# Antibody variants against a TubC docking domain protein

The target is a TubC N-terminal docking domain-containing protein from Chloroflexota.

Target sequence: MFTNNESKAILKLLISQGISLKLHNEIPVIYSKKKVDPELLRIAKKYREGIARILIDEKKSVYKKYKIAQNTEKKFYKIILEEKFNMKLQ

Starting antibody Fv, numbered sequentially along each chain: VH: QVQLVQSGAEVKKPGASVKVSCKASGYTSTDNYYHWVRQAPGQGLEWMGRIIVLVGDTKYAPRLQDRVTMTRDTSTSTVYMELSSLRSEDTAVYYCARTDLPSSFGGPPKDYWGQGTTVTVSS VL: DVVMTQSPLSLPVTLGQPASISCKSSQSLLSSGGFNYLNWFQQRPGQSPRRLIYKASNRASGVPDRFSGSGSGTDFTLKISRVEAEDVGVYYCMQSLYEYYTFGQGTRLEIK

Predicted starting complex, target first:
């Protein structure tokens, strides 16, 4: 089990290396258009559960902001929830 | 422009431990891997393991797993390799090597090697 | 363990002539992404090793173009088109695909 700080550091590293991380049905999906260093893939797999917790918390935070947001800001949060977190919103 | 400076030569008796340091100058990022590689006199290179500085994650060669420990101190840009229960066959030059992780768009790896640390284990 | 086997282990060469070093891996080094994770290192007498080639065929920064790498899967070759005096040393292949990295035994290049 890895700390939230360790998992956050790994998530930041993966993003900086071009690895996209999305949450599909509360399961993290690693997505990359380009070939990823095998060591980075092994690290991503190792920290997958910690990354999932971080993404789930982000989803909850963005959803709270979406519910109270208006106009342009609400559209912005809706796009994030639909594209990164695979939510279906009205 | 990064230089890796290793600690000085060591003479040890069988059964002792040795801890070799490897200090980086000029570069303070934690997005890098350090490898330790040793070379017995007249022999080839042997990979001992690596440490990911960002989180302190380690991976050791199976032959050495029970005797080797790698650590880092990010505040001083220093990594350490400790080998315990020394034997005469551990007599070697020990190198640290740093590889910066490439950017998301690729590019050649940037490698830096320390000067090597001679460890002599004699009875 | 992934065993890396080099040949020849000793390679005397006349200055200006080409040199070729073979490296064979006990397991394929071709990743699912289509790259071969085979590296070549040079160690000059009394010096630390340095990388010459990465991903089988790419020269590291500052490496002269007389060095070239080729091969795929399990069979790889390092070539020096015209050997110079500064090329004396030991050359190692190394795989970096699998969890535990491994070097070949080394090939000693000497000027005769």
């Amino acid at each position: 089990m890895f700390t939230n700080n360790e998992s956050k550091a790994i998530l930041k590293l993966l993003i900086s290396q071009g690895i996209s991380l999305k949450l599909h049905n509360e399961i993290p999906v690693i997505y990359s258009k380009k070939k990823v260093d095998p060591e980075l893939l092994r690290i991503a797999k190792k920290y997958r559960e910690g990354i999932a917790r971080i993404l789930i918390d982000e989803k909850k935070s963005v959803y709270k902001k979406y519910k109270i947001a208006q106009n342009t800001e609400k559209k912005f949060y809706k796009i994030i929830l639909e594209e990164k977190f695979n939510m279906k919103l009205q | 422009q990064v230089q890796l400076v290793q600690s000085g030569a060591e003479v040890k008796k069988p059964g002792a431990s040795v801890k070799v340091s490897c200090k980086a100058s000029g570069y303070t990022s934690t997005d890098n891997y350090y490898h330790w590689v040793r070379q017995a006199p007249g022999q080839g290179l042997e990979w001992m393991g690596r440490i990911i500085v960002l989180v302190g994650d380690t991976k050791y060669a199976p032959r050495l797993q029970d005797r080797v420990t790698m650590t880092r101190d990010t505040s001083t840009s220093t990594v350490y390799m400790e080998l315990s229960s020394l034997r005469s066959e551990d007599t070697a030059v020990y190198y640290c090597a740093r590889t910066d992780l490439p950017s998301s768009f690729g590019g050649p790896p940037k490698d830096y090697w320390g000067q090597g640390t001679t460890v002599t284990v004699s009875s | 363990d992934v065993v890396m086997t080099q040949s020849p282990l000793s390679l005397p060469v006349t200055l200006g002539q080409p040199a070729s070093i073979s490296c064979k891996s006990s397991q394929s080094l071709l990743s699912s992404g289509g790259f071969n994770y085979l590296n070549w290192f040079q160690q000059r007498p009394g010096q630390s090793p340095r990388r010459l080639i990465y991903k089988a065929s790419n020269r590291a920064s500052g490496v002269p173009d007389r060095f070239s790498g080729s091969g795929s899967g399990t069979d790889f070759t390092l070539k020096i088109s015209r050997v110079e005096a500064e090329d004396v040393g030991v050359y190692y292949c190394m795989q970096s695909l699998y969890e535990y990295y491994t070097f070949g035994q080394g090939t000693r290049l000497e000027i005769k």

All structures and binding effects described here are computed estimates, and none has been tested experimentally.

## VL G34W + E99Y

Q: What happens when VL Gly34 and Glu99 both become aromatic?

A: The candidate ranks lower than the start, which remains the working design. VL Gly34 only grazes target Lys35, as VL Glu99 does target Arg42. With both rings added, the antibody has no reliable placement on the target. Crowding is possible, but neither mutation can be blamed separately.

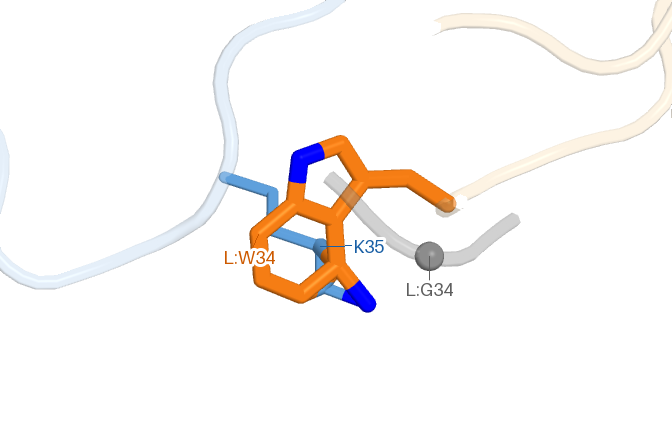
VL G34W beside target Lys35, with the old residue in gray, the new one in orange and the target in blue. Here and below, any dashes link polar atoms that lie close in one sampled model; the description keeps to bonds found in a majority of the models.

## VH P102F

Q: How does phenylalanine fare in place of VH Pro102, in CDR-H3?

A: Predicted binding is weaker. The proline lightly brushes target Gln17, while the mutant yields no dependable complex. A large ring may not fit here, or the loop may miss proline's rigidity.

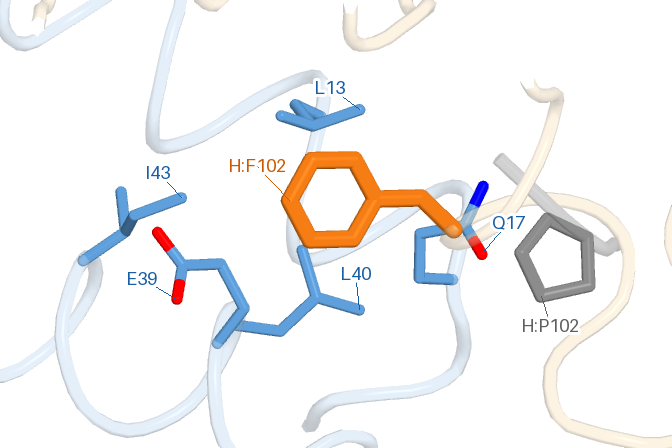
VH P102F laid onto the earlier pose, with target Leu13, Gln17, Glu39, Leu40 and Ile43.

## VL L97D

Q: What does aspartate do at VL Leu97, in CDR-L3?

A: Computed binding goes down. The leucine rests against target Pro38 and shares a backbone hydrogen bond with target Arg42. The mutant's placement is uncertain, but a short, charged side chain is probably a poor partner for proline's nonpolar ring.

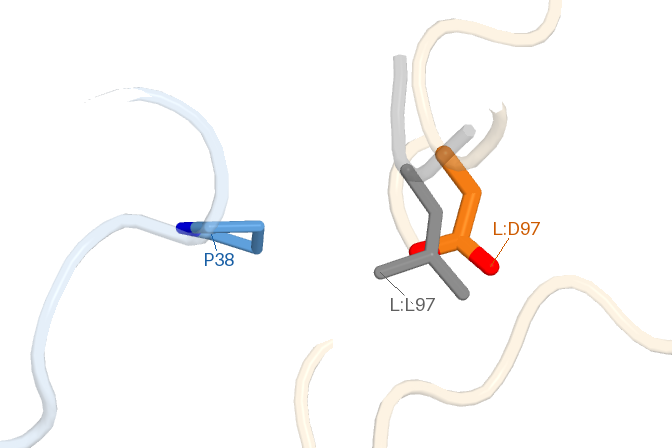
VL L97D next to target Pro38.

## VH R50Y

Q: What if VH Arg50, in CDR-H2, becomes tyrosine?

A: The ranking hardly moves, and the working design keeps arginine. That residue forms a salt bridge with target Glu39, whereas the tyrosine lies against target Thr72 in a different binding pose. A similar rank therefore need not mean a similar interface.

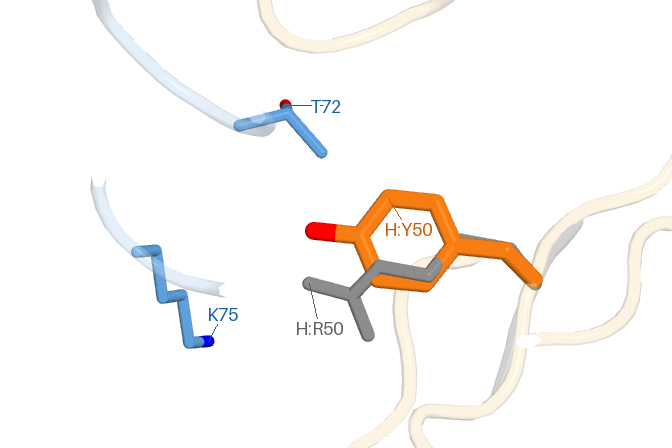
VH R50Y with target Thr72 and Lys75, the old binder laid onto the new pose.

## VH V55L + D57L

Q: How do leucines compare with VH Val55 and Asp57 in CDR-H2?

A: This pair ranks lower. VH Val55 contacts target Glu6 and Ile10, while VH Asp57 makes a salt bridge to target Lys46 and a hydrogen bond to target Tyr47. No clear pose emerges for the candidate. Leucine's side chain can make neither polar interaction, a plausible cost, though the extra bulk at VH 55 may also matter.

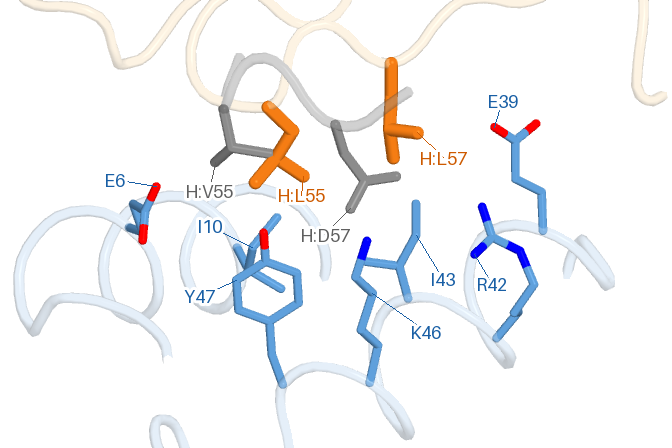
VH V55L + D57L among target residues including Glu6, Ile10, Lys46 and Tyr47.

## VH K59E + L101Y

Q: What follows from glutamate at VH Lys59 together with tyrosine at VH Leu101?

A: Predicted binding weakens. VH Lys59 pairs with target Glu39, despite the like charge of target Arg42 nearby, and VH Leu101 leans on target Leu13. The mutant cannot be placed with confidence. Glutamate could repel target Glu39, and tyrosine could fit the nonpolar patch badly, but their effects are not separated.

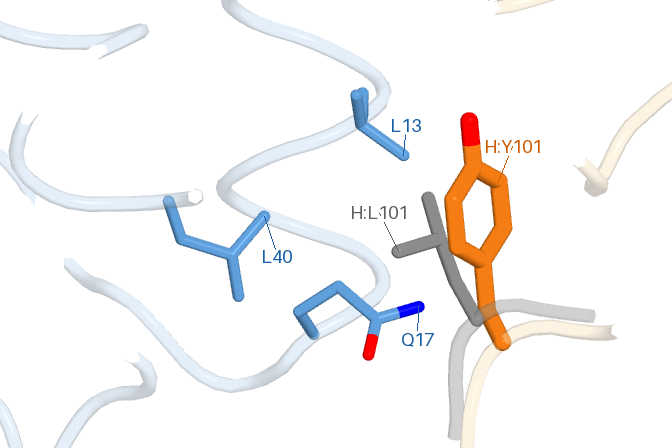
VH L101Y with target Leu13, Gln17 and Leu40.

## VL Y37K

Q: How does lysine perform in place of VL Tyr37, in CDR-L1?

A: It ranks below the working design, which is still the starting sequence. The tyrosine sits against target Pro38, and with lysine the pose becomes uncertain. Aromatic rings often pair well with proline, so the loss of that flat face is a likely cause.

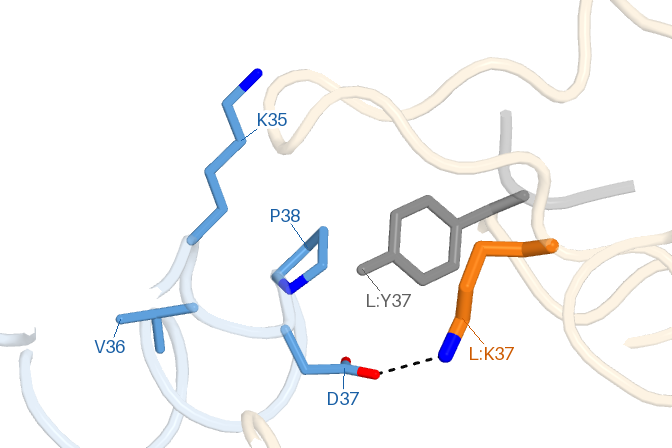
VL Y37K alongside target Lys35, Val36, Asp37 and Pro38.

## VH R50H

Q: What does histidine do at VH Arg50?

A: Computed binding stays about level, and the mutation is not kept. As with tyrosine, the salt bridge to target Glu39 gives way to contact with target Thr72 in a changed pose. Together, the two candidates suggest that arginine helps set where the antibody sits, even though the rank changes little without it.

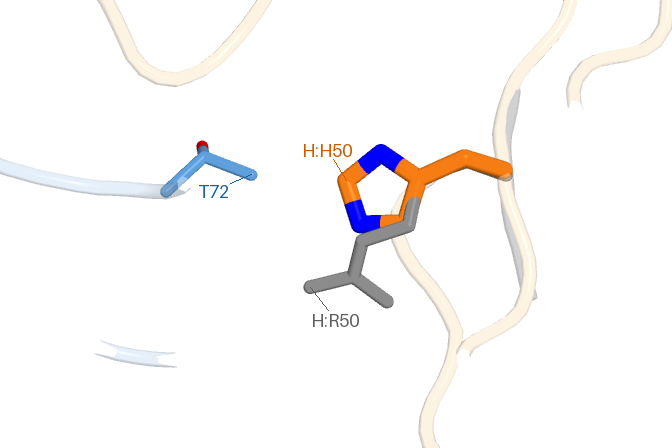
VH R50H with target Thr72, the old binder laid onto the new pose.

## VL Y37W

Q: And if VL Tyr37 becomes tryptophan?

A: Predicted binding is stronger, and this becomes the working design. Where tyrosine meets only target Pro38, tryptophan spreads across target Lys35, Val36, Asp37 and Pro38. Elsewhere, VL Phe35 gains contact with target Lys34, and VL Tyr98 gains a backbone hydrogen bond with target Arg42. Since lysine ranks below tyrosine and tryptophan above it, this stretch seems to reward a broad aromatic surface.

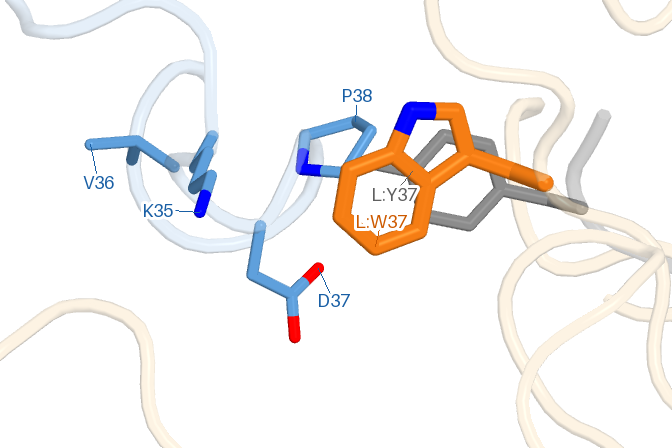
VL Y37W alongside target Lys35, Val36, Asp37 and Pro38.

## VH K59W + VL F35D

Q: What comes of pairing tryptophan at VH Lys59 with aspartate at VL Phe35?

A: Computed binding drops sharply. The mutations remove both the lysine that bridges to target Glu39 and the ring that lies against target Lys34 and Lys35, and no trustworthy pose remains. An acid near two lysines might look attractive, but any such benefit fails to show in this pair. Either mutation could be responsible.

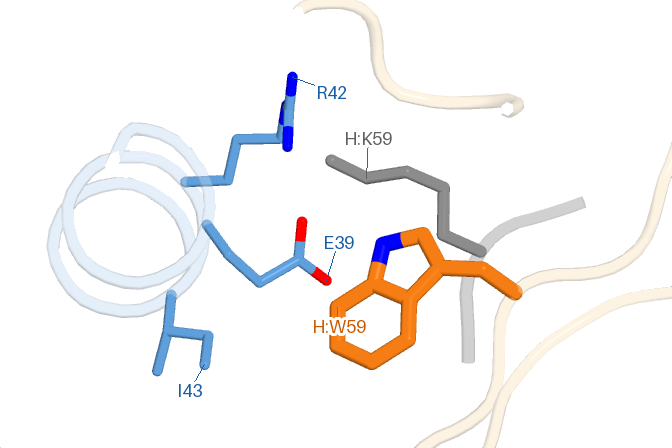
VH K59W with target Glu39, Arg42 and Ile43.

## VL E99R

Q: What does reversing the charge of VL Glu99 do?

A: The candidate ranks far lower. In the working design, the glutamate now rests against target Arg42. The mutant has no reliable pose to inspect, but repulsion between two neighboring arginines is a reasonable explanation.

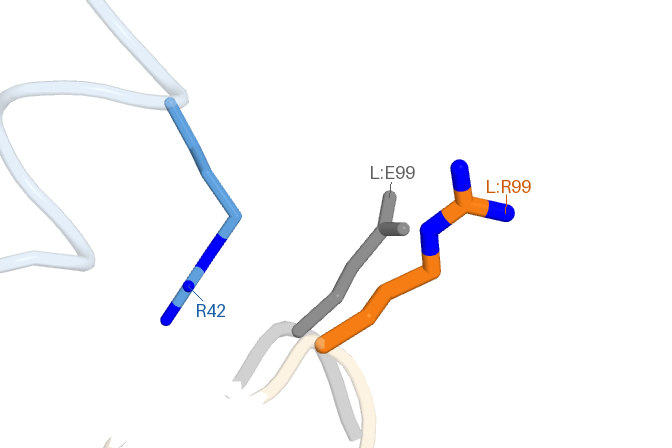
VL E99R next to target Arg42.

## VL F35V

Q: How does valine compare with VL Phe35, in CDR-L1?

A: Computed binding goes up, so valine joins the working design. Phenylalanine touches target Lys34 and Lys35, while the smaller valine keeps only the Lys35 contact. The contacts do not explain the gain, although the ring appears dispensable here.

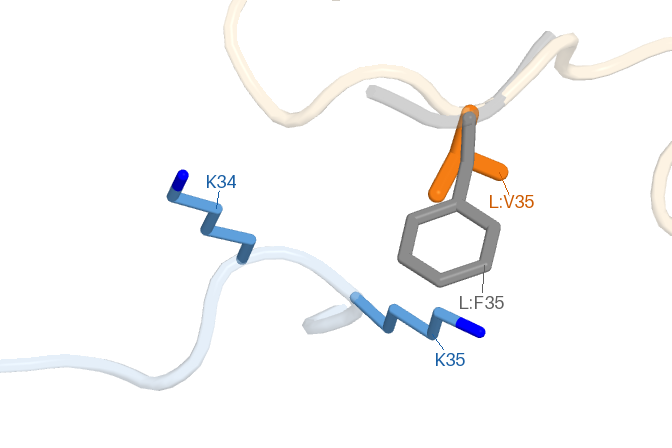
VL F35V with target Lys34 and Lys35.

## VH V55Y

Q: What happens with tyrosine at VH Val55?

A: Predicted binding is much weaker. Valine fits against Glu6 and Ile10 on a target helix, and the tyrosine variant finds no convincing placement. Space is probably tight, which would also fit the lower rank of the earlier pair containing VH V55L.

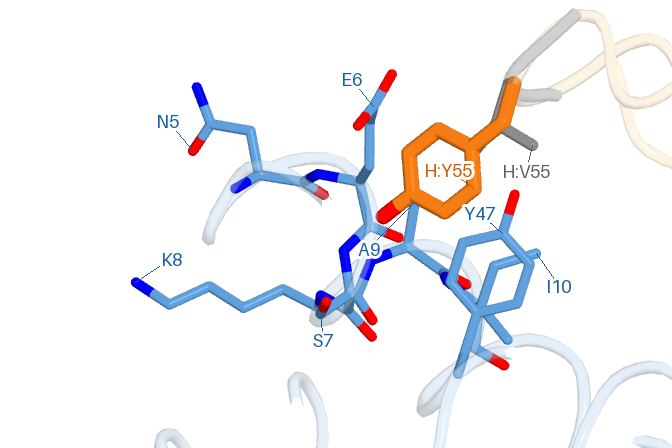
VH V55Y laid onto the earlier pose, with target residues including Glu6, Ala9, Ile10 and Tyr47.

## VH Y33F

Q: What is the effect of removing the hydroxyl from VH Tyr33, in CDR-H1?

A: The candidate ranks higher and becomes the working design. Tyrosine contacts target Glu39, whereas phenylalanine settles against target Ile43. Burying a hydroxyl without a hydrogen-bond partner is costly, so a plain ring may be better suited to this nonpolar part of the helix.

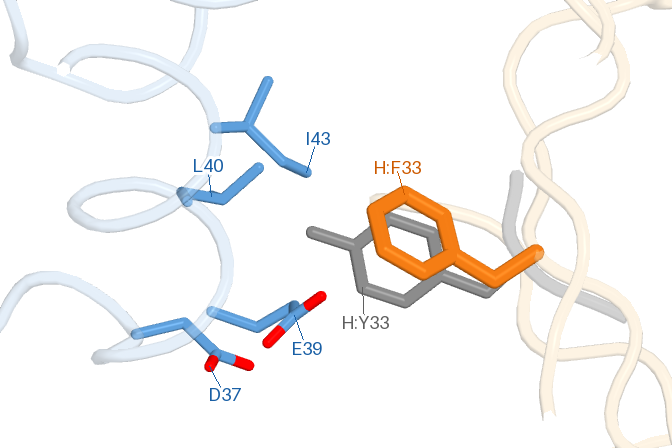
VH Y33F with target Asp37, Glu39, Leu40 and Ile43.

## VL Y98Q

Q: How does glutamine fare at VL Tyr98, in CDR-L3?

A: Computed binding falls steeply. The tyrosine has a backbone hydrogen bond with target Arg42, while the glutamine makes one with target Asn71 in a different pose. The ring may help hold the loop in shape for the original site, though the contacts alone do not establish that.

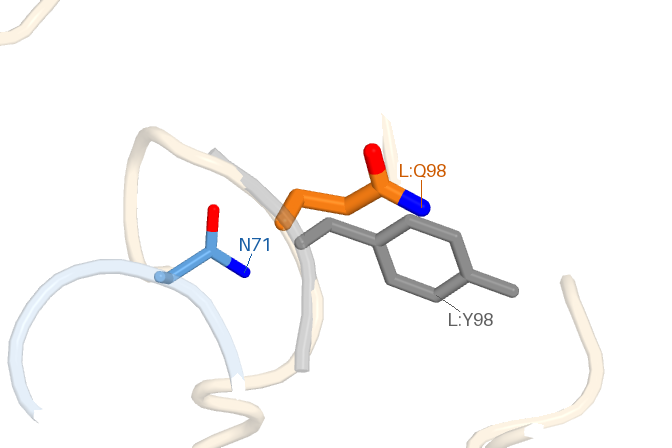
VL Y98Q with target Asn71, the old binder laid onto the new pose.

## VH L54I + P102S

Q: What if VH Leu54 becomes isoleucine and VH Pro102 becomes serine?

A: Predicted binding is essentially unchanged, and neither mutation is carried forward. Isoleucine keeps leucine's contact with target Ala9 but loses target Leu13. The proline by now has a backbone hydrogen bond with target Gln17, which serine only skims. VH Leu101 picks up a backbone hydrogen bond to that glutamine instead, so losses and gains may offset each other.

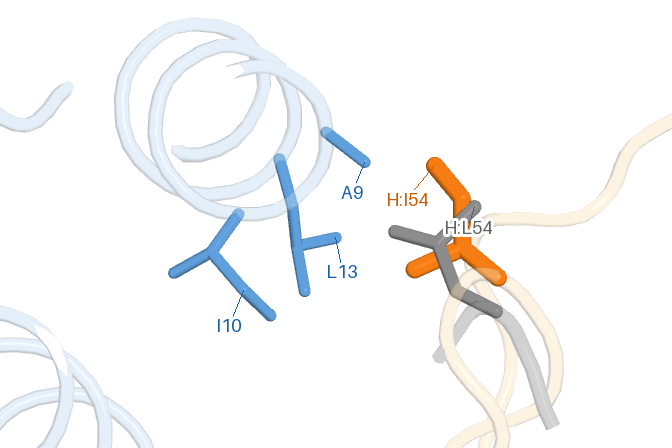
VH L54I with target Ala9, Ile10 and Leu13.

## VH I52L + S104E

Q: How does the antibody respond to leucine at VH Ile52 and glutamate at VH Ser104?

A: It ranks higher, and both mutations enter the working design. VH 52 trades contact with target Ile43 for target Leu13. The serine has no consistent target contact, and the glutamate only just reaches target Ser16. In addition, VH Leu54 now meets target Ile10, and VH Leu101 meets target Leu40. Closer nonpolar packing may explain the gain, but neither mutation can take the credit alone.

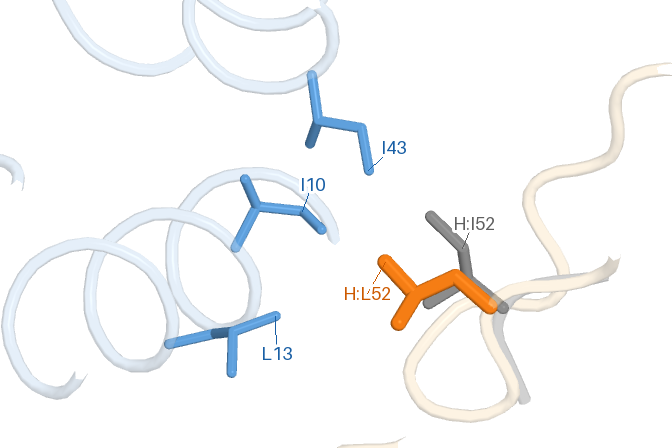
VH I52L with target Ile10, Leu13 and Ile43.

## VH K59Y

Q: What does tyrosine do in place of VH Lys59?

A: Predicted binding is weaker, so lysine stays. Tyrosine makes no lasting contact with the target. It removes the positive charge near target Arg42 but also gives up the salt bridge to target Glu39, which seems to matter more. Both earlier pairs that replace this lysine also rank lower, consistent with that reading.

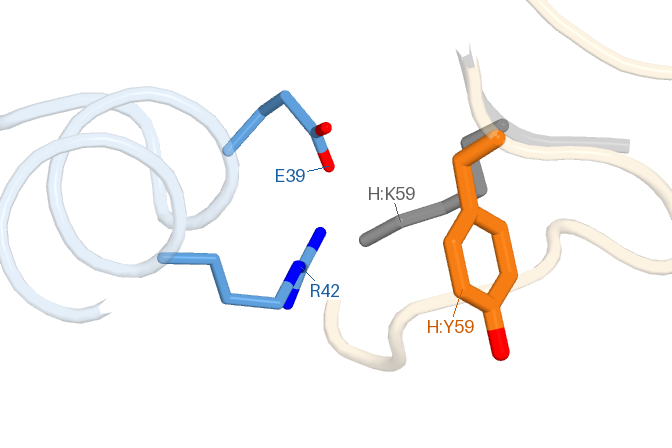
VH K59Y with target Glu39 and Arg42.

## The resulting design

The best design of the series carries VH Y33F + I52L + S104E and VL F35V + Y37W. It ranks far higher than the start, and its interface is predicted with moderate confidence.

Final sequence: VH: QVQLVQSGAEVKKPGASVKVSCKASGYTSTDNFYHWVRQAPGQGLEWMGRILVLVGDTKYAPRLQDRVTMTRDTSTSTVYMELSSLRSEDTAVYYCARTDLPSEFGGPPKDYWGQGTTVTVSS VL: DVVMTQSPLSLPVTLGQPASISCKSSQSLLSSGGVNWLNWFQQRPGQSPRRLIYKASNRASGVPDRFSGSGSGTDFTLKISRVEAEDVGVYYCMQSLYEYYTFGQGTRLEIK

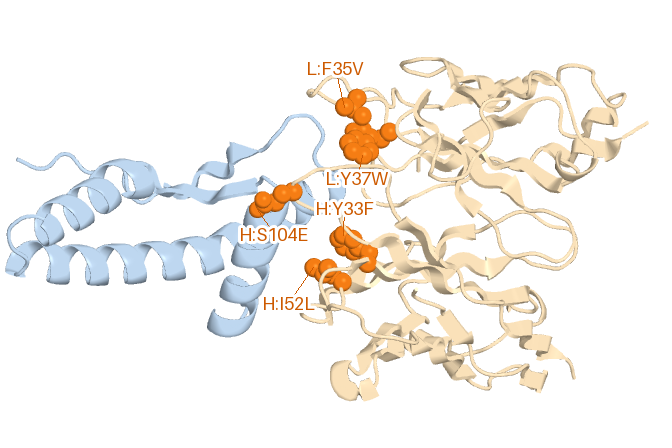
The whole final complex, with the target in pale blue, the binder in pale orange and the side chains that differ from the start as orange spheres.

## What this target wants from a binder

The predictions favor a nonpolar center against the target's helices. Leucines at VH 52, 54 and 101 gather around target Leu13, a compact valine at VH 55 meets target Glu6 and Ile10, and phenylalanine at VH 33 covers target Glu39, Leu40 and Ile43. Along target Lys35 to Pro38, they favor a broad tryptophan at VL 37, with valine preferred to phenylalanine at VL 35 and leucine to aspartate at VL 97.

Polar contacts complete the modeled site. VH Arg50 and Lys59 pair with target Glu39, VH Asp57 engages target Lys46 and Tyr47, and VL Leu97, Tyr98 and Glu99 meet target Arg42.

The predictions argue against large rings at VH 55 or 102, loss of the lysine at VH 59, positive charge at VL 37 or 99, an acid at VL 97 and glutamine at VL 98. Added bulk is favored at VL 37, where the larger ring lies along more of the target, but it is no general route to stronger predicted binding.